Engineer: The target is the abasic site processing protein from Verrucomicrobia subdivision 6, possibly just one domain of it. The chemical problem is a mixed surface. Oily and aromatic residues (L4, W6, V47, P48, W81, F94, L125) sit among acids (D3, D50, E73, E122, E126) and bases (R5, K42, R43, R44). A binder has to cover the first group without stranding the charges of the others. Here are the two chains.

Target: MADLRWGLIPSWAKDSKIGVQCINARAETVSEKPSFREAFQKRRCLVPADGFWEWETMGKKKIPWKFARPDGELFCLAGLWESWMSEGEPLETFTIITTSPNELVRSVHDRMPVILAPGEGEIWLEGGGQDLLKPAPNDYLIKAAPQPNQLTEGCFDFMDNVSPI
Starting binder, 87 residues: MPRYPRDAARLIVLILREDGTYYVRFGVRRPGDPERIDTFADKRRRRDHPAALELLERVLAWFERHFRGRAAEEARRELREFLRRAR

This is the structural model for those sequences.
């Protein structure tokens, strides 16, 4: 079975290299950007996660922080997906929509993923608009440094990235 | 050292198809080959999957709570069968 790759490749792309620039889609422009606008209209997805990482830049060091629910429950990230033909074989890819940080995340990074509240997941999949693409409430998550050798289930690394085209 | 490399991702994506049914993709990146995903049923790589199986069980329970009815039935069945084979 073909994998679903993180890093959206638009259906019109001539090669796969654009995907490395499309691991995130900025909510502020997602409906207009050539790389994302068709998927925004037609190919939405949800990404269940138990947390996400952001790296705080302190001089030449990067300090990882984990953000998660206080109760450890899963939550849903808003995403888009595409199917791109690579030499006659379909490759499925996805991106995570990001927005401005809430006060908690702002202490670490200037973006956060869009997190959909219970019930908003279905609205998102059915074509809900920009009003869903907002930062989570300040108290929805907690921030923690990782324990040594801990890898978290469902967590995603978000990197600074420039939206293509 | 972490058991999985930093680039090992747990990929679970829920997609609403145009016919109103749900479709799910799941797996974990293979250590040493970040573009490949091992299925949880792959016996050759079982020690690389334990945290991903725990996550997938939680995702199945979450999916069953929030996506009931016929539109999600095939996706729920696919997840259950995958977990059954992985055990």
């Amino acid at each position: 079975m073909a994998d679903l790759r993180w890093g959206l490749i638009p259906s019109w792309a001539k090669d796969s290299k654009i995907g490395v620039q499309c691991i995130n889609a900025r909510a502020e422009t997602v409906s207009e950007k050539p790389s994302f606008r068709e998927a925004f209209q037609k190919r939405r997805c949800l990404v269940p996660a138990d947390g996400f990482w952001e790296w705080e830049t302190m001089g030449k060091k990067k300090i990882p922080w984990k953000f998660a629910r206080p109760d450890g429950e899963l939550f849903c990230l808003a995403g888009l997906w595409e199917s791109w033909m690579s030499e006659g074989e379909p490759l499925e890819t996805f991106t995570i929509i990001t927005t401005s940080p809430n006060e908690l995340v702002r202490s670490v990074h200037d973006r956060m993923p869009v997190i959909l509240a219970p019930g908003e997941g279905e609205i998102w999949l059915e074509g809900g608009g920009q009003d869903l693409l907002k930062p989570a409430p300040n108290d929805y998550l907690i921030k923690a440094a990782p324990q040594p050798n801990q890898l978290t289930e469902g967590c995603f690394d978000f990197m600074d990235n420039v939206s293509p085209i | 050292m972490p058991r999985y490399p930093r680039d090992a991702a747990r990929l679970i994506v829920l997609i609403l198809r145009e016919d109103g049914t749900y479709y799910v993709r799941f797996g974990v990146r293979r250590p040493g080959d970040p573009e490949r995903i091992d299925t949880f049923a792959d016996k050759r790589r079982r020690r690389d999957h334990p945290a991903a199986l725990e996550l997938l069980e939680r995702v199945l329970a979450w999916f069953e709570r929030h996506f009931r009815g016929r539109a999600a039935e095939e996706a729920r069945r696919e997840l259950r069968e995958f977990l059954r084979r992985a055990r």

Analyst: One caution first: every structure and every verdict on binding here is computed, and none has been measured. In the starting model, the binder's first strand lies along the target, with V13 on target L4, C45, V47 and F94. Its first helix puts V59 and W62 on target P48, and R58 and R65 form salt bridges with target D50 and E73.

Engineer: The first step pairs R25A, on the second strand, with W62Y, on the first helix. What is the expected binding outcome?

Analyst: Probably improved binding, so both mutations enter the current lead. R25 packs on target L4 and forms a salt bridge with target E92; A25 only grazes target M1, A2 and L4. W62 covers target P48, L74 and C76, while Y62 keeps L74 and C76. My inference is that the smaller tyrosine is still aromatic enough to cover that oily patch. The contacts don't show why losing a salt bridge costs so little, and the two mutations aren't separated.

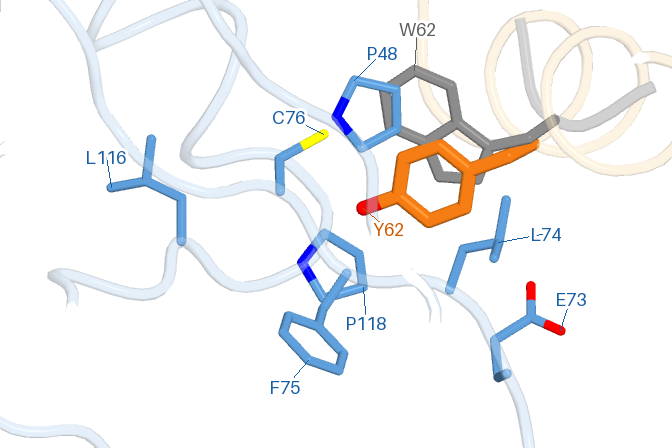
Close-up of W62Y near target P48, L74 and C76, with the old side chain gray, the new one orange and the target's residues blue. Throughout, dashed lines are the polar contacts of just the one model drawn; the text counts only contacts that most of the models share.

Engineer: The next step combines L16R on the first strand, V28A on the second, and F67M in the loop after the first helix. Stronger binder, weaker binder, or no change?

Analyst: Stronger binder, by prediction, and all three are carried forward. L16 packs on target L125. R16 keeps that contact, adds target E126 with a salt bridge, and its backbone now bonds to target R44 and W81. V28 gives up its packing on target D3 as alanine but keeps its backbone pairing with target L4 and W6. M67 still covers target L46 and E122. The likely reason is opposite charge, arginine against E126, though the three mutations arrive together.

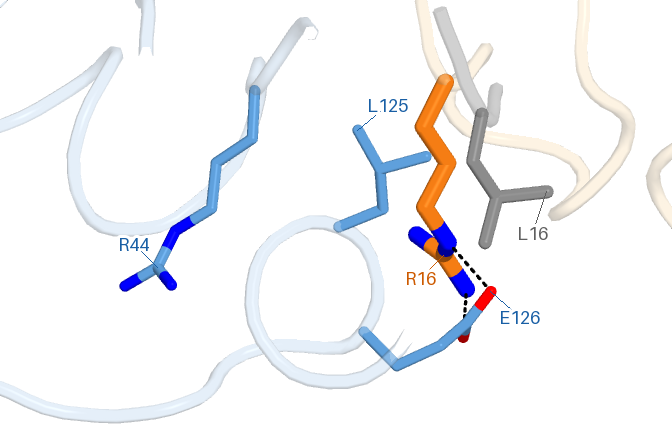
Close-up of L16R, with target R44, L125 and E126.

Engineer: Now V13W, in the middle of the first strand, with G27I on the second. Does this step favour or disfavour binding?

Analyst: It is predicted to disfavour binding, so the current lead stays. V13 packs on target L4, C45, V47 and F94; W13 loses all four and just brushes target P48. G27 has only slight contact with target L4 and F94, and I27 has none that holds. The binder also settles into a different pose. Tryptophan is probably too large for the space valine fills, but G27I may share the blame.

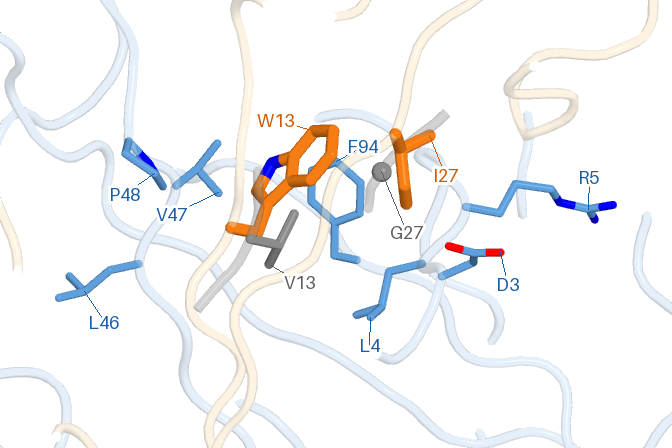
Close-up of V13W and G27I, with target L4, V47, P48 and F94 among the residues drawn.

Engineer: This step takes R16Q, A28V and Y62F together. What is the expected outcome?

Analyst: Probably diminished binding; none is kept. R16 holds target E126 by a salt bridge, whereas Q16 has only light contact with target R44, W81 and L125. V28 regains its packing on target D3, and F62 adds target F75 to L74 and C76, so those two positions lose no listed contact. Elsewhere, binder Y22 loses its hydrogen bond to target E126, and R47 its salt bridge with target D3. Glutamine's missing charge is a plausible cause, not an isolated one.

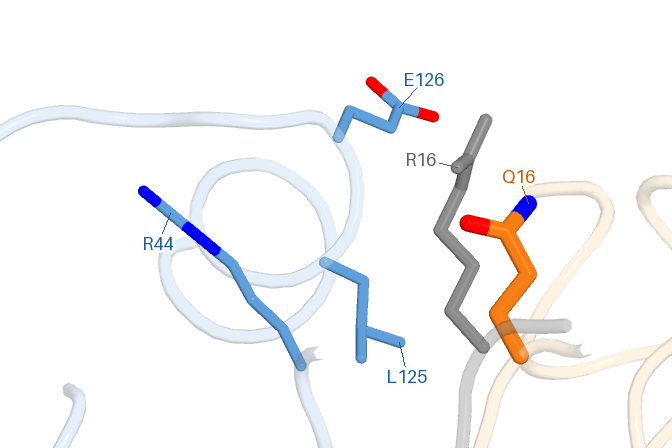
Close-up of R16Q, with target R44, L125 and E126.

Engineer: Position 16 again, as R16L, with A9G in the loop before the first strand and Y23V on the second strand. Which bin?

Analyst: Weaker binder, as modelled, and the current lead is unchanged. L16 keeps target L125 but gives up the salt bridge with target E126 and the backbone bonds to target R44 and W81. Y23 packs on target M1 and A2 and bonds to the backbone of A2; V23 has no steady contact. A9 has none to lose, and G9 merely grazes target E153. Leucine can't answer E126's charge, and valine has no hydroxyl to bond with, so either could contribute.

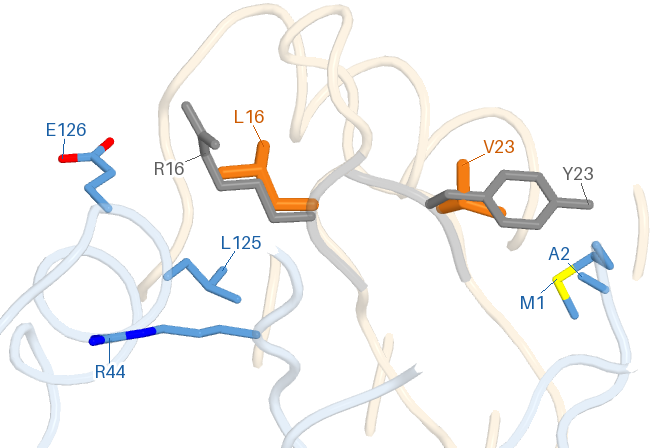
Close-up of R16L and Y23V, with target M1, A2, L125 and E126 among the residues drawn.

Engineer: Next, V13E and I15W, both on the first strand. Favoured or disfavoured?

Analyst: Disfavoured, according to the prediction, and neither is adopted. E13 still packs on target L4, V47 and F94 but loses C45. W15 keeps target C45 and W81 and adds L4 and E92. Yet binder F26 and A28 lose backbone bonds to target L4, and L11 comes off target W6. A charged glutamate among oily residues is a likely problem, though the bulkier W15 may also disturb the strands.

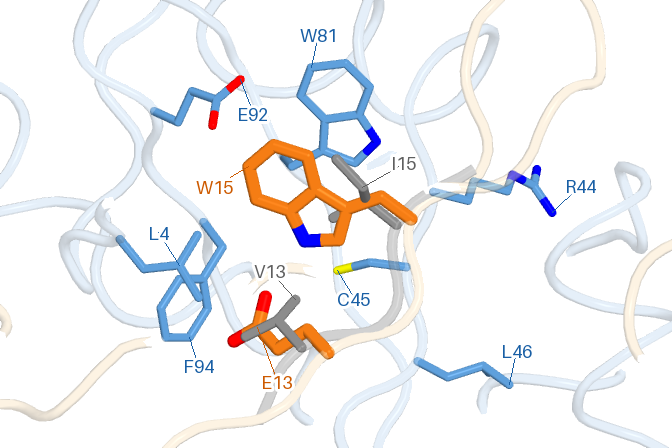
Close-up of V13E and I15W, with target L4, C45, W81, E92 and F94 among the residues drawn.

Engineer: This step has E18Q, in the turn after the first strand, and P5V near the start of the chain. What should we expect?

Analyst: Probably diminished binding, so the current lead holds. E18 forms a salt bridge with target R43; Q18 only skims target K42 and R43. Position 5 touches nothing steadily as proline or as valine. The simplest inference is that neutral glutamine answers the target's positive charges less well than glutamate does. Binder L11 also loses target W6 as the pose shifts.

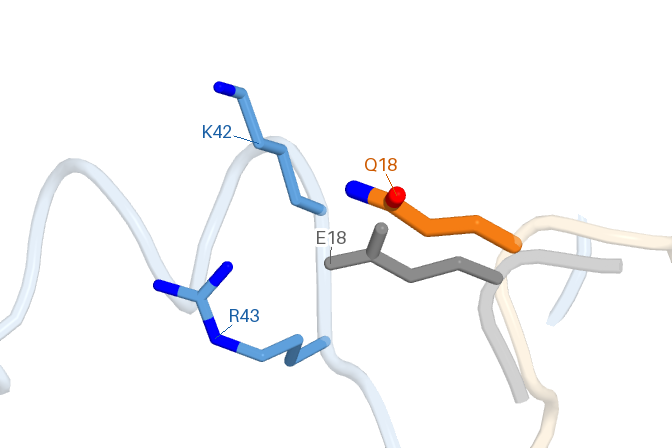
Close-up of E18Q, with target K42 and R43.

Engineer: E18Q returns, this time with F82V on the second helix. Stronger, weaker, or no change?

Analyst: Weaker binder, again by prediction, and neither mutation is kept. Q18 loses the salt bridge with target R43 as before, while V82 still packs on target M1, as F82 does. The hold on target E126 goes too, from both binder R16 and Y22. E18Q has now had two different partners and the same verdict, which makes the loss of charge a better-supported suspect, though still not an isolated one.

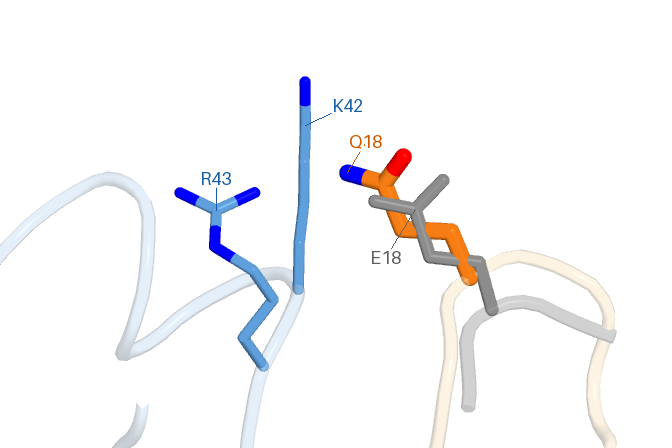
Close-up of E18Q in its second pairing, with target K42 and R43.

Engineer: R36H, in the loop after the second strand, and L79Y, on the second helix. Does this step favour or disfavour binding?

Analyst: It does neither; the computed binding is about the same, and the current lead stays as it is. Neither position has steady contact with the target, before or after. The pose shifts a little: binder L56 gains target M1, and R16 loses its salt bridge with target E126. Changes this far from the interface plausibly matter little, and the contacts don't say more.

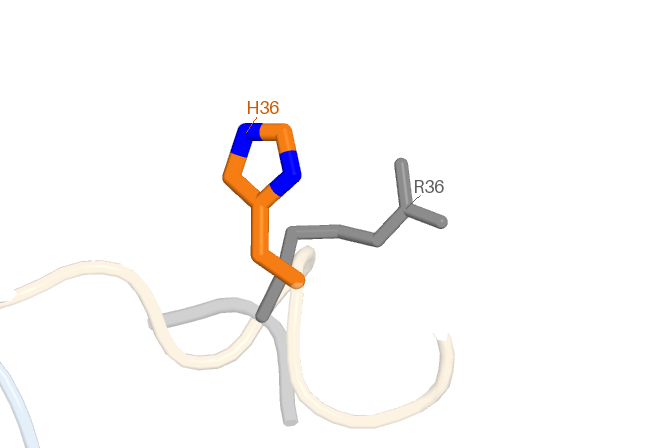
Close-up of R36H, with no target residue near enough to be drawn.

Engineer: Now R17W on the first strand and M67H in the loop after the first helix. What is the expected outcome?

Analyst: Probably diminished binding, and by a large margin. Neither is kept. R17 grazes target W81, and W17 packs on it. M67 covers target L46 and E122, but H67 contacts only target G121. Both binder bonds to target E126 disappear, from R16 and Y22. Histidine is more polar than methionine and may suit oily L46 less, but R17W could be just as responsible.

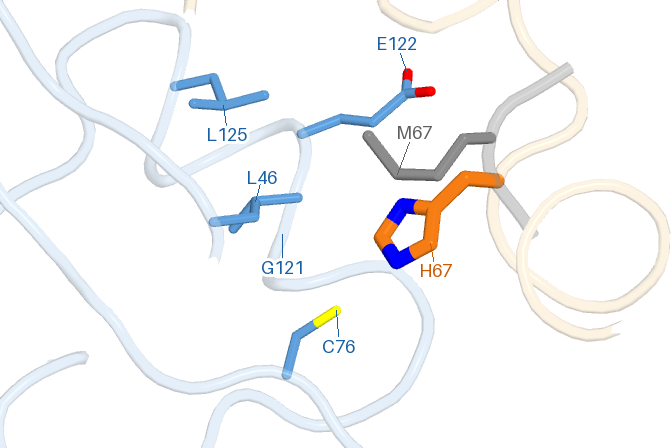
Close-up of M67H, with target L46, G121 and E122 among the residues drawn.

Engineer: R30P, in the loop after the second strand, and R47H, in the loop before the first helix. Which bin?

Analyst: Stronger binder, the model predicts, so both join the current lead. R30 has no steady contact, while P30 packs on target W6 and I23. R47 forms a salt bridge with target D3; H47 keeps hold of D3 through a hydrogen bond and adds packing on target M1. A nonpolar proline probably suits W6 and I23 better than a charged arginine, but the pair isn't split.

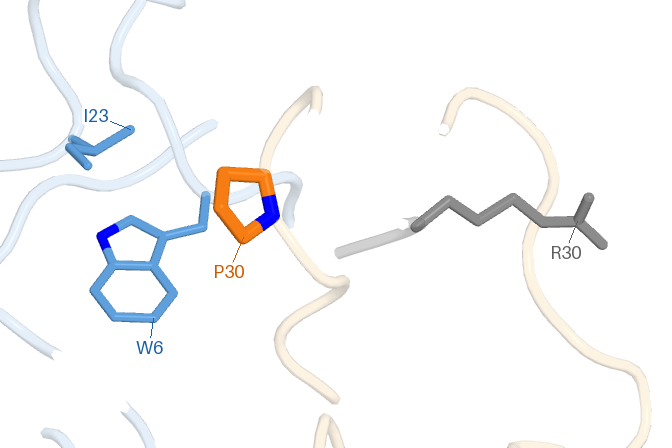
Close-up of R30P beside target W6 and I23, with the old binder laid onto the new pose.

Engineer: Y4L near the start of the chain, I15V on the first strand, and R68P in the loop after the first helix. Favoured or disfavoured?

Analyst: Neither, by prediction: binding comes out about the same, and the current lead is kept. L4 grazes target W53, where Y4 touches nothing steadily. V15 keeps target W81 and trades C45 for L4. P68 loses the backbone bond to target E122 that R68 makes, and binder G69 loses its own. Valine is oily like isoleucine, which may be why position 15 tolerates it.

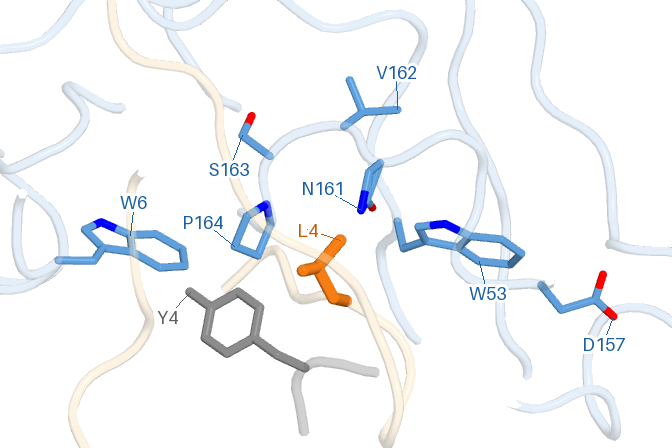
Close-up of Y4L, with target W53 and W6 among the residues drawn.

Engineer: R29M and P31G, on either side of P30. What is the expected outcome?

Analyst: Probably diminished binding, with a large predicted drop, so the current lead stands. The contacts don't explain it. Position 29 brushes target W6 as arginine or methionine, and position 31 has no steady contact as proline or glycine. Binder I15 trades target C45 for L4, which looks too small a change for so large a fall. The loop seems sensitive, for reasons this model doesn't show.

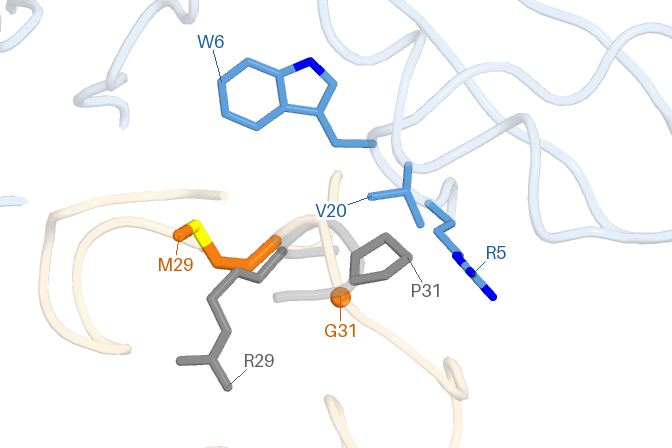
Close-up of R29M and P31G, with target R5, W6 and V20.

Engineer: R68P again, now with I37L in the loop after the second strand. Stronger, weaker, or no change?

Analyst: No change, as far as the prediction can tell, and neither is carried forward. Position 37 has no steady contact either way. P68 again loses the backbone bond to target E122, as does G69, and H47 loses its bond to target D3. Binder I12 gains target P48, and M67 gains G121. Those oily contacts may offset the lost bonds.

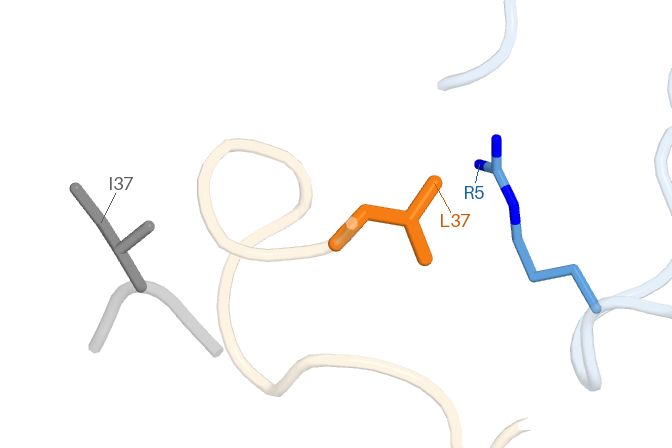
Close-up of I37L near target R5, with the old binder laid onto the new pose.

Engineer: Three loop mutations together: R29K, P30R and P34E. Does this step favour or disfavour binding?

Analyst: It disfavours binding in the prediction, and the current lead remains. P30 packs on target W6 and I23; R30 only grazes W6. K29 touches W6 as lightly as R29 does, and position 34 has no steady contact either way. The result fits the idea that a charged side chain suits this oily spot poorly, though R29K and P34E come along with it.

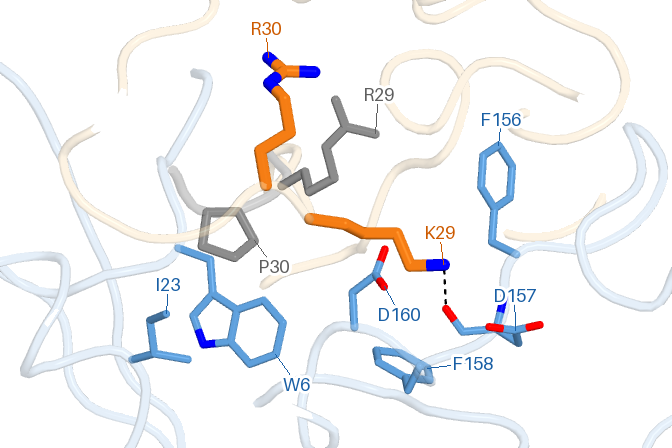
Close-up of R29K and P30R, with target W6 and I23 among the residues drawn.

Engineer: P2A near the start of the chain and V59D on the first helix. What is the expected outcome?

Analyst: Probably diminished binding, and far weaker at that. Neither is adopted. P2 packs on target K62, and V59 on target P48 and L74. For the variant, the model can't settle on a reliable placement, so there are no new contacts to read. The likeliest reason is aspartate's charge facing oily P48 and L74, but P2A isn't ruled out.

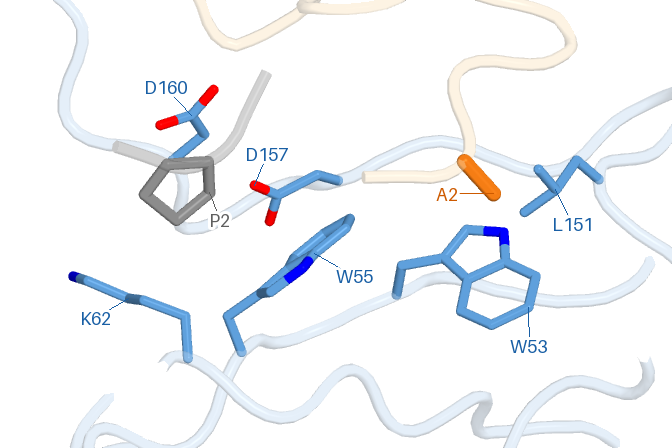
Close-up of P2A near target K62 and W55, with the variant laid onto the earlier design's pose.

Engineer: Y4I near the start of the chain and F26L on the second strand. Which bin?

Analyst: Weaker binder, by prediction, and the current lead is unchanged. L26 keeps F26's packing on target M1 and its backbone pairing with target A2 and L4. Position 4 has no steady contact either way. The visible losses are elsewhere: H47's bond to target D3 and R68's backbone bond to E122. Leucine lacks phenylalanine's aromatic ring, which might matter against M1, but the contacts leave most of this unexplained.

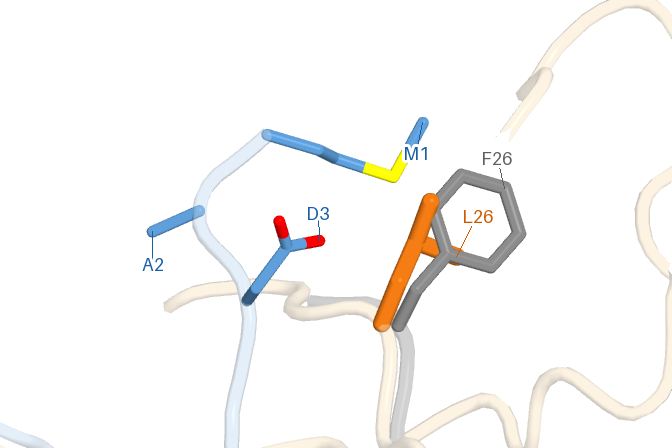
Close-up of F26L, with target M1, A2 and D3.

Engineer: Which design stands as the best, and what does it carry?

Analyst: The best is the lead set by R30P and R47H. Relative to the start it carries R25A, W62Y, L16R, V28A, F67M, R30P and R47H, and its predicted binding is far stronger.

Final binder: MPRYPRDAARLIVLIRREDGTYYVAFGARPPGDPERIDTFADKRRRHDHPAALELLERVLAYFERHMRGRAAEEARRELREFLRRAR

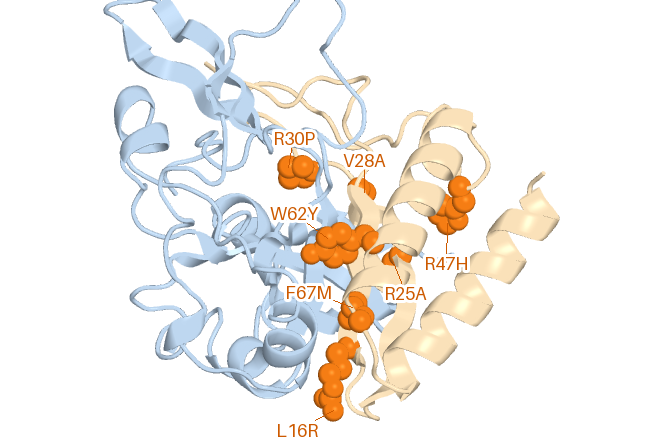
The whole final complex, target pale blue and binder pale orange, with the side chains that differ from the start as orange spheres.

Engineer: So what does this target want from a binder?

Analyst: The predictions favour matching each patch in kind. On the first strand, keep a compact oily residue at 13, against target L4, C45, V47 and F94; tryptophan and glutamate both sit in weaker variants. Position 15 also wants an oily side chain, and valine seems tolerated. Position 16 favours arginine, facing target E126, since glutamine and leucine both appear in weaker variants. Position 18 favours glutamate, facing target R43; glutamine fares worse with either partner.

On the second strand, preserve the backbone pairing with target A2, L4 and W6, and keep Y23 and F26, though the evidence for each is shared with other mutations. In the loops, proline at 30 suits target W6 and I23 better than arginine appears to, and methionine at 67 looks safer than histidine. Leave 29 and 31 alone, even though their contacts don't say why.

On the first helix, keep valine at 59 and an aromatic at 62, where tyrosine is in the best design. R58 and R65 pair sensibly with target D50 and E73, but no step tests them. Above all, avoid putting charge against the oily patches, oversized side chains in the strand, or neutral residues where the target offers a charge to pair with. Most of these lessons come from grouped mutations, so single changes would be the way to firm them up.